Designing a nanobody against a Stage 0 sporulation protein A homolog

The target is the Stage 0 sporulation protein A homolog from Eubacteriales, possibly a single domain of it: MRNIIIISKNDELKRQLTSILTCTGYPHIYSSYDCMKTLSLVYRLNPKLIIIDMELPSIIFNDLLKLFSQPMKKIMLFIAPHSDVDANILILIKKGYSHFVIHPITEQLLINQVKEIMDQDNS

Starting nanobody, numbered sequentially along the chain: QVQLVESGGGLVQAGGSLRLSCAASGFTSRILIMAWYRQAPGKEREWVAAITVGDDETKYADSVKGRFTISRDNAKNTVYLQMNSLKPEDTAVYYCYVLSIGNYWGQGTQVTVSA

The predicted pose of the binder on its target:
């Protein structure tokens, strides 16, 4: 089962992501922005993809990133706003992350990254 | 169509220098970040250096600080990696990475540093 966790407080973004993912064959979607709930979901579901909204409050965002080990960096996809993003993305790249979708989100951009991440385990 | 073309790889003796180039073309959206990653045989791909487009802020992996310099030519939409004081452990395929509205990777250029 290919479980996806969406970490965001933005209901419109969550609805957009869920619609795109479900319509393209990824229907097992869960959401949270709370650190303890997120940790519980990760443990229970063993997700193949974690989508995180970079517009979360910085305290919550940084606390959530502390939860994830080095192997989990390969399954994290960041949704980034266009403005004021360059420095924050650069910090994440230095930390070893390499999967981003920049607003405005299109089905093509999202699904290209999702498939890249999901295909890492197909051997 | 988007293309990233790396060049400048090759064989060099330890202590030598190489300059990698990556020419970016076909982008219809603004380029935000250009970077270099590398992958040695049997290792995971690792980040090396990155530069922001616009204000040219740079960051480096600790293993290359002081030896490698990332730069860009805005007019040519090209990013460079000047690699000095090369060591055998720098041997890898070096990949160009561009972040625009999406994520884009070059095909890689081999760098081999002999003892």
């Amino acid at each position: 089962m290919r479980n996806i966790i969406i970490i965001s407080k933005n209901d419109e973004l969550k609805r957009q992501l869920t619609s795109i993912l479900t319509c393209t064959g990824y229907p097992h979607i869960y959401s949270s922005y709370d650190c303890m709930k997120t940790l519980s979901l990760v443990y229970r579901l063993n997700p193949k993809l974690i989508i995180i909204d970079m517009e979360l409050p910085s305290i919550i965002f940084n606390d959530l990133l502390k939860l994830f080990s080095q192997p989990m960096k390969k399954i994290m996809l960041f949704i980034a706003p266009h403005s004021d993003v360059d420095a924050n993305i650069l910090i994440l790249i230095k930390k070893g992350y390499s999967h981003f979708v920049i607003h405005p989100i299109t089905e093509q951009l999202l699904i290209n990254q999702v498939k890249e991440i999901m295909d890492q385990d197909n051997s | 169509q988007v293309q990233l073309v790396e060049s400048g790889g090759g064989l060099v003796q330890a202590g030598g220098s190489l300059r990698l180039s990556c020419a970016a073309s076909g982008f219809t959206s603004r380029i935000l970040i250009m970077a270099w990653y590398r992958q040695a045989p049997g290792k995971e791909r690792e980040w090396v250096a990155a530069i922001t487009v616009g204000d040219d802020e740079t960051k480096y992996a600790d293993s290359v600080k002081g030896r490698f310099t990332i730069s860009r030519d805005n007019a040519k939409n090209t990013v460079y990696l000047q690699m000095n004081s090369l060591k055998p452990e720098d041997t890898a395929v070096y990949y160009c990475y561009v972040l625009s509205i999406g994520n884009y990777w070059g095909q890689g250029t081999q760098v081999t540093v002999s003892a």

All structures and binding changes described here are computational predictions, and none has been confirmed by measurement.

Step 1. N103P, in the binder's CDR3, outperforms the starting design in silico and becomes the template. The asparagine hydrogen-bonds to target Q113 and the backbone of target F100; proline gives up both bonds but still rests against Q113. Elsewhere, binder Y97 bonds to the backbone of target S98, the backbone of binder Y60 bonds to target K94, and binder L32 reaches target D86. Proline may stiffen the loop in a shape that seats these other residues better.

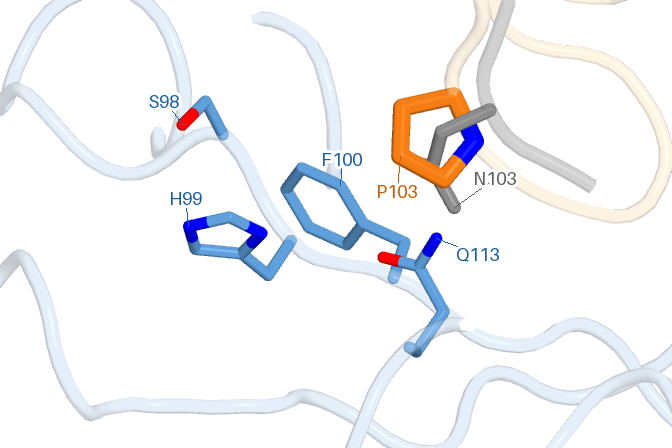
N103P near target F100 and Q113, with the old side chain gray, the new one orange and target residues blue. Each close-up shows one of several predicted models, with close polar atoms joined by dashes; the discussion ignores those that don't recur across predictions.

Step 2. Together, I101L and P103D underperform badly in silico and are discarded. In the template, binder I101 pairs backbone to backbone with target I102 and leans on target L109, while binder P103 meets target Q113. The variant has no reliable pose, so the loss cannot be traced to a contact or to either CDR3 mutation alone.

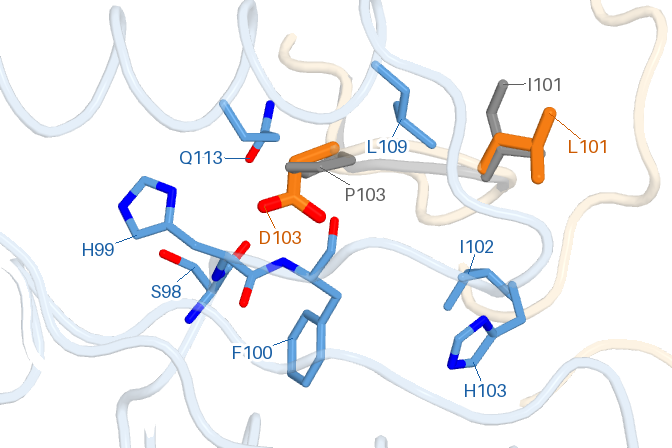
I101L and P103D overlaid on the template's pose, near target I102, L109 and Q113.

Step 3. I51M, in CDR2, is expected to enhance affinity and joins the template. Both hydrophobic side chains only graze target L90, so the contacts do not explain the gain.

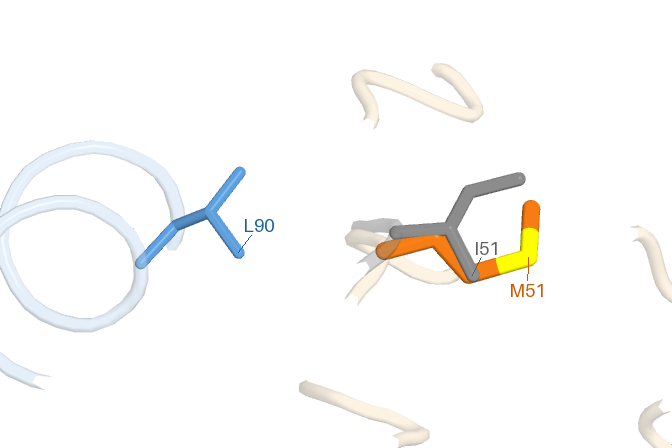
I51M beside target L90.

Step 4. With A50F, also in CDR2, predicted affinity falls sharply, and alanine stays. The small methyl group lies just within reach of target L90 and I93, whereas the phenylalanine variant cannot be placed with confidence. There is probably no room for a ring against this helix.

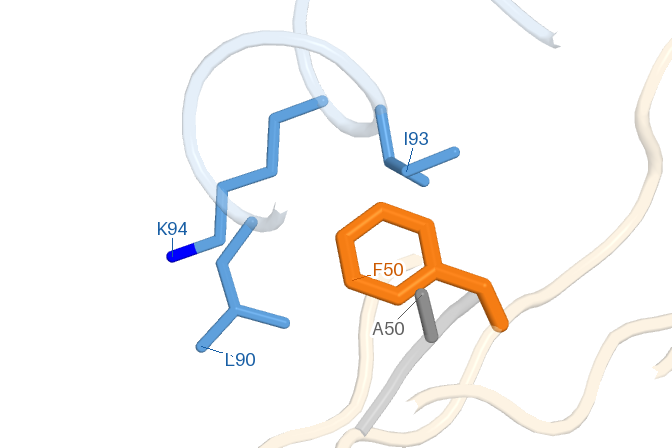
A50F facing target L90, I93 and K94.

Step 5. T58M leaves predicted affinity essentially unchanged and is not adopted. This CDR2 position has only a glancing contact with target L90 before and after, so the longer side chain seems to find nothing more to hold.

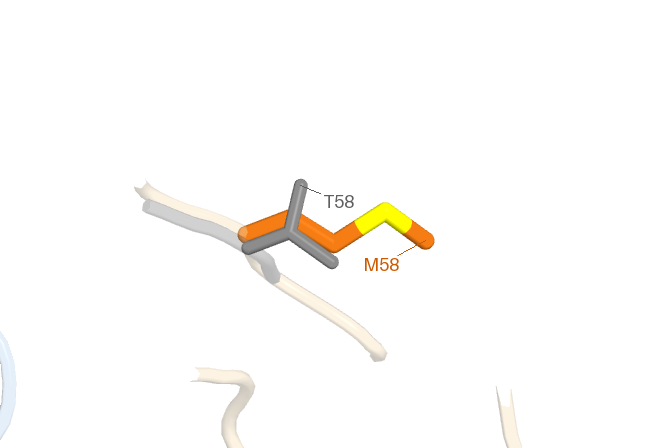
T58M, with no target residue close enough to be drawn.

Step 6. The CDR3 mutation S100D is expected to reduce affinity greatly and is dropped. Serine and aspartate both merely brush target I102, which leaves the loss unexplained by contacts. An effect on the loop's own shape is possible.

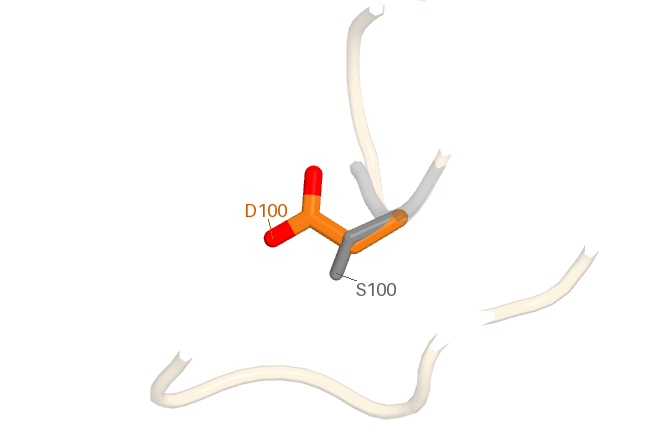
S100D, with no target residue near enough to show.

Step 7. L99Q strongly underperforms the template in silico, so CDR3 keeps its leucine. That leucine nestles against target I89 and F100, and with glutamine no dependable pose emerges. A polar amide probably pays to shed its water on this hydrophobic patch and gets little in return.

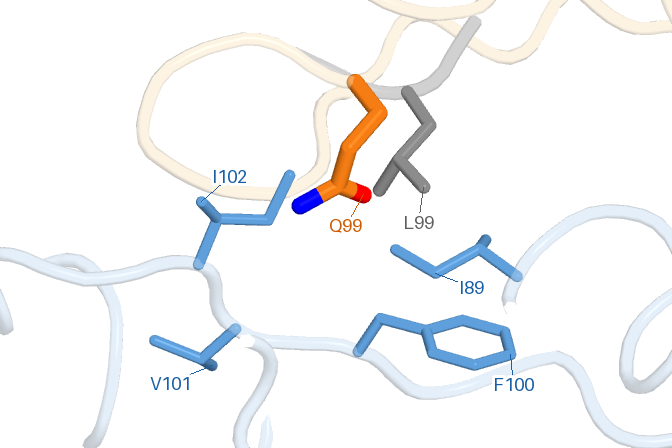
L99Q near target I89, F100 and I102.

Step 8. Pairing I33V in CDR1 with T52A in CDR2 lowers predicted affinity, and neither is kept. Binder residue 33 still contacts target I89, L90 and I93, residue 52 still contacts target D86 and L90, and the backbone of binder G54 gains a hydrogen bond to D86. Both side chains shrink and may fill the interface less snugly, but this step cannot separate their effects.

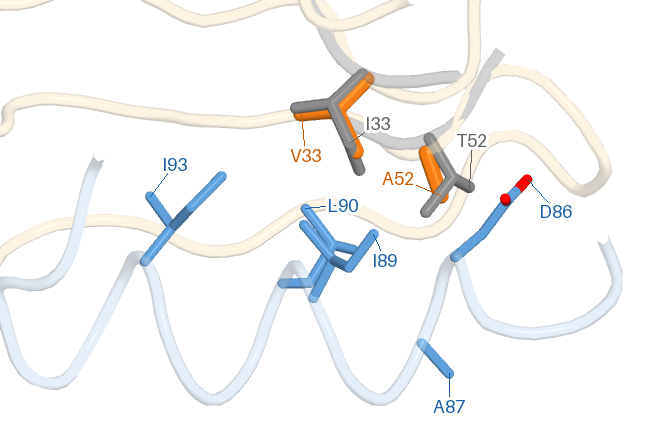
I33V and T52A near target D86, I89, L90 and I93.

Step 9. S100G underperforms in silico and is set aside. The faint contact with target I102 persists, while binder K59 loses touch with target I91. Since both aspartate and glycine fare worse, serine may help organize CDR3, although the local contacts do not show how.

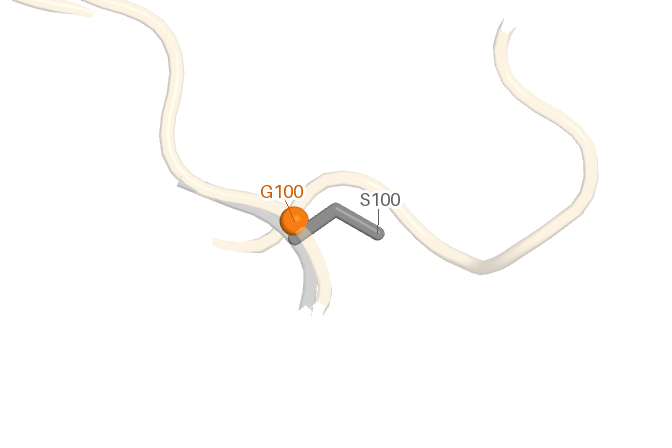
S100G, with no target residue within drawing range.

Step 10. The combination of L32E and P103I is expected to reduce affinity, and the template stands. In CDR1, L32 lies against target D86 and I102; glutamate loses that packing and puts a negative charge beside D86. Binder D55 also ends up near D86, and binder R30 loses its salt bridge to it. Binder I103 keeps target Q113 and adds target H99. Charge repulsion is a plausible cause, though removing the proline may also matter.

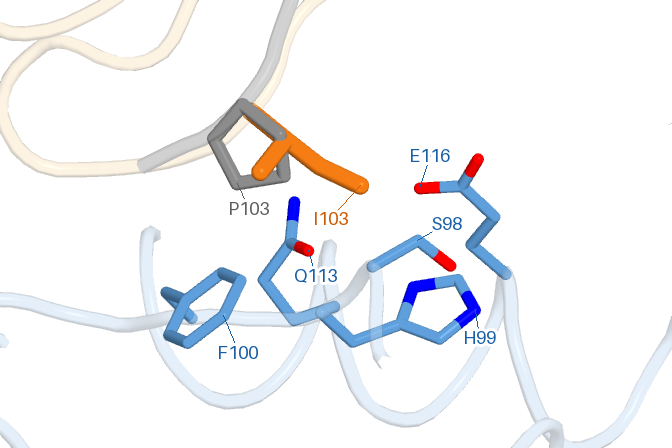
P103I near target H99, Q113 and E116.

Step 11. G102P brings a large drop in predicted affinity and is rejected. This CDR3 glycine only skims target F100, and the proline variant yields no trustworthy pose. Proline lacks a backbone NH and would sit directly before binder P103, which may force the loop out of shape.

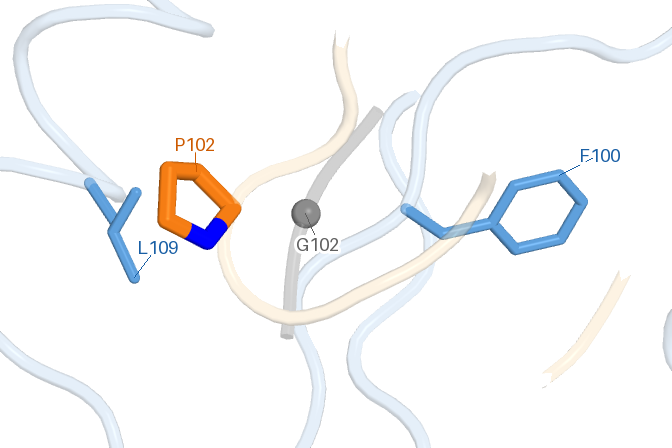
G102P overlaid on the template's pose, near target F100 and L109.

Step 12. T52N underperforms by a wide margin in silico, so threonine remains. Threonine sits against target D86 and L90, whereas asparagine makes only slight contact with target V85 and L90. Binder R30 and L32 lose D86, and binder Y60 loses its backbone bond to target K94, although binder W105 gains target S98. The longer, more polar side chain seems to fit poorly and unsettle its surroundings.

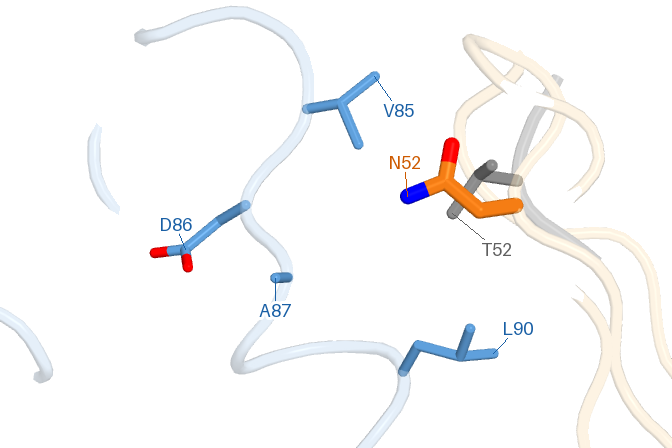
T52N near target V85, D86 and L90.

Step 13. I101R is expected to enhance affinity substantially and enters the template. Arginine preserves the backbone pairing with target I102 and the contact with target L109. It also lies along target P104 and hydrogen-bonds to that residue's backbone, while binder W105 gains a bond to target E116. Arginine probably suits this site because its hydrocarbon stem can pack while its polar tip reaches a backbone carbonyl.

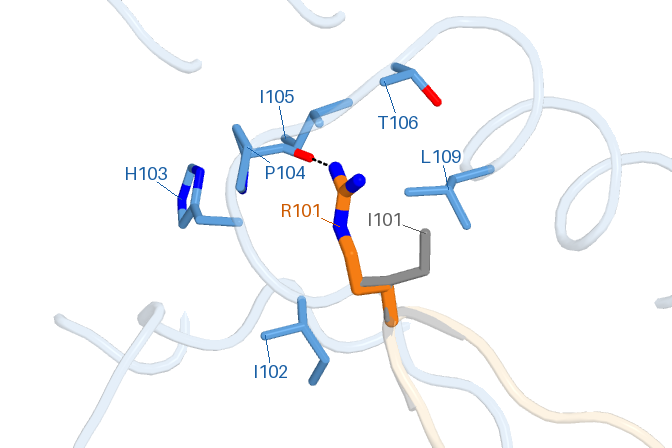
I101R near target I102, P104 and L109.

Step 14. On its own, T52A performs on a par with the template in silico and is not carried forward. Contact with target D86 and L90 becomes marginal at no evident cost. This points toward I33V as the cause of the loss in step 8, though the template has changed since then.

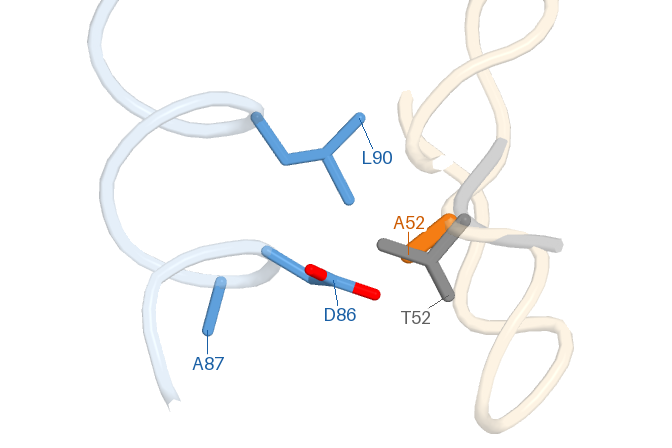
T52A near target D86, A87 and L90.

Step 15. Predicted affinity declines with R30H and K59Y together, and both are dropped. In CDR1, histidine loses the arginine's salt bridge to target D86 and finds no lasting partner. In CDR2, tyrosine keeps the lysine's contacts with target L90 and K94 but loses target I91. Binder L32 and T52 also slip away from D86, and T52 from L90. The grip on this helix appears to loosen, with neither mutation singled out.

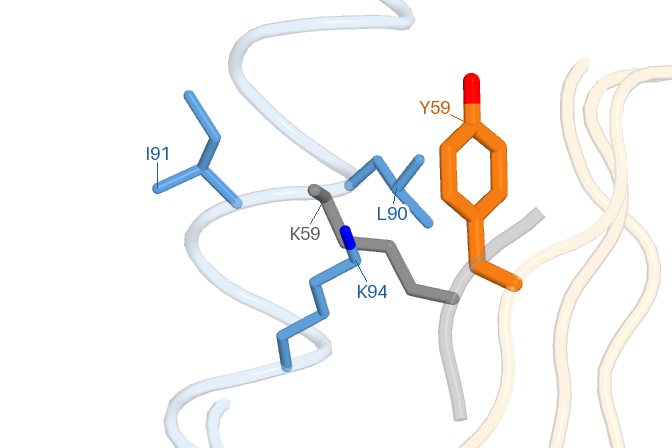
K59Y near target L90, I91 and K94.

Step 16. L32F with M51E underperforms in silico, leaving the template as it is. Phenylalanine retains target D86 and I102 and adds target H82 and V85. Glutamate loses the methionine's slight contact with target L90, and binder K59 loses target I91. The ring may crowd its site, or position 51 may need a hydrophobic residue; either way, extra contacts do not guarantee a better prediction.

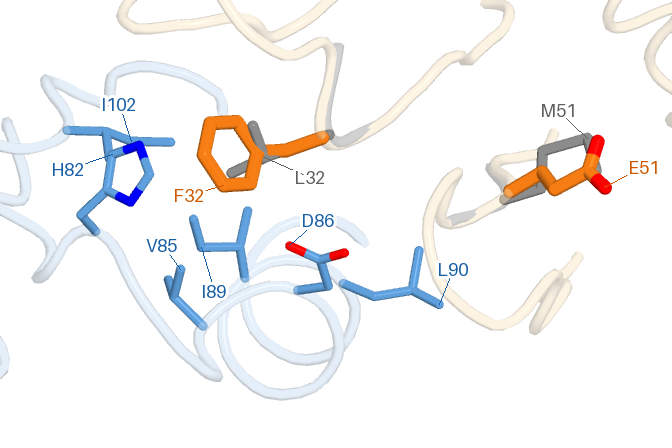
L32F and M51E near target H82, V85, D86, L90 and I102.

Step 17. L99N is expected to reduce affinity severely and is discarded. As with glutamine, replacing the leucine that covers target I89 and F100 leaves no credible pose. Two amides of different length give the same result, suggesting that polarity is the problem.

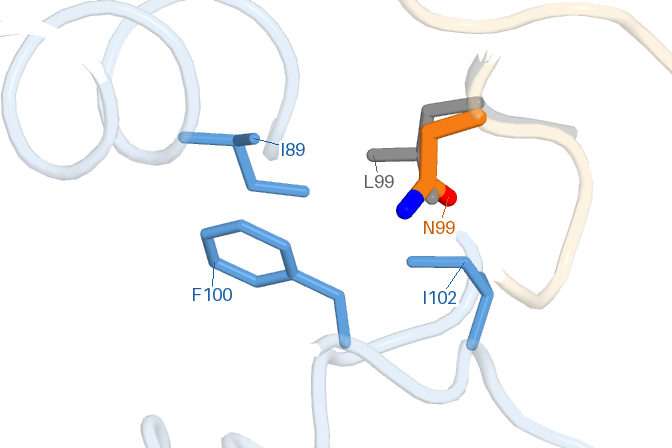
L99N overlaid on the template's pose, near target I89, F100 and I102.

Step 18. R101L underperforms the template in silico, and arginine is retained. Leucine keeps the backbone pairing and lies against target I102 and L109, but all contact with target P104 disappears, as does the bond from binder W105 to target E116. This supports the value of arginine's reach. Because leucine still gives a pose here, P103D becomes the likelier cause of the collapse in step 2, albeit on a different template.

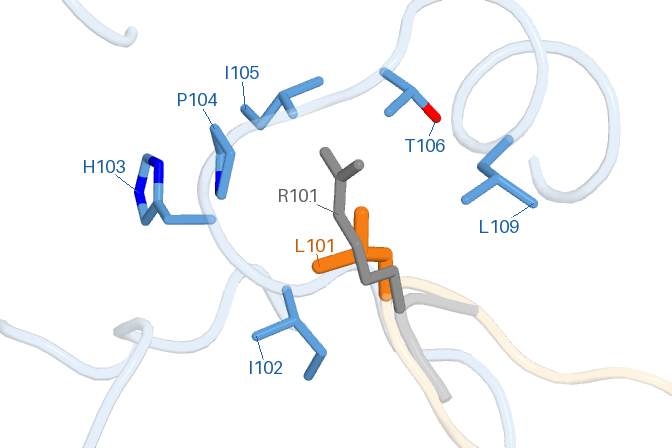
R101L near target I102, P104 and L109.

Step 19. G54S and G102I jointly outperform the template in silico, and both are adopted. In CDR2, serine hydrogen-bonds to target D86, where glycine had no stable contact. In CDR3, glycine only grazes target F100 and L109, while isoleucine settles among target V101, L109, N112 and Q113. Binder R101 also gains a further bond to the backbone of target I102. Either mutation, or both, could account for the improvement.

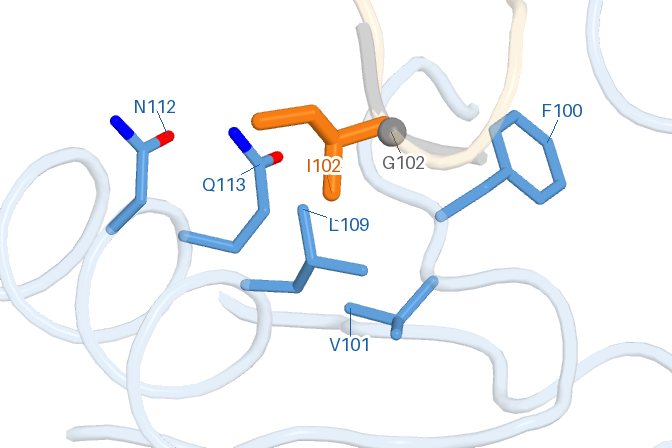
G102I near target V101, L109, N112 and Q113.

The best design overall carries I51M, G54S, I101R, G102I and N103P. It has a confidently modelled interface and far outperforms the starting nanobody in silico.

Final sequence: QVQLVESGGGLVQAGGSLRLSCAASGFTSRILIMAWYRQAPGKEREWVAAMTVSDDETKYADSVKGRFTISRDNAKNTVYLQMNSLKPEDTAVYYCYVLSRIPYWGQGTQVTVSA

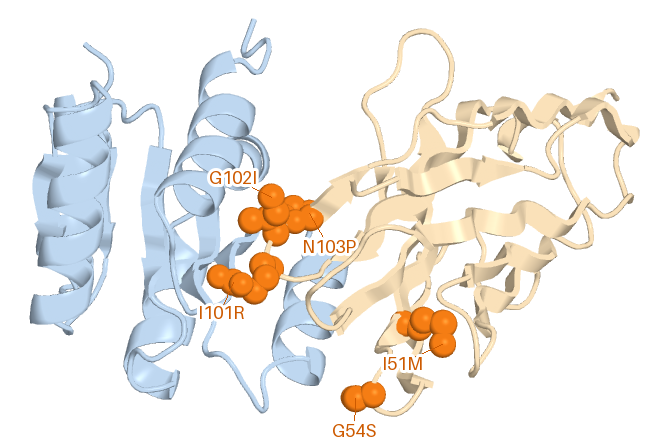
The final complex, with the target pale blue, the binder pale orange and side chains that differ from the start as orange spheres.

The predictions favor a binder that covers two neighboring surfaces. The first is the target's helical face at I89, L90 and I93, with F100 beside it, which takes hydrophobic side chains: binder I33, W47 and especially L99. Small residues suit binder positions 50 and 52, and methionine is preferred to isoleucine at 51. At the edge of this face, target D86 appears to favor hydrogen-bond donors or positive partners, such as binder S54 or, in earlier templates, R30.

The second surface is the target's strand from H99 to I102, with P104 and the helix bearing L109 and Q113. Here the predictions favor a CDR3 with serine at 100, arginine at 101 to combine packing with bonds to the target's backbone, and proline at 103. Isoleucine fits at 102, although its benefit is seen only together with G54S.

The predictions disfavor polar amides at binder position 99, a bulky ring at 50, asparagine at 52, aspartate or glycine at 100, and proline at 102. On the less certain evidence of paired mutations, they also discourage shrinking binder I33 and placing acidic residues at binder positions 32 and 103.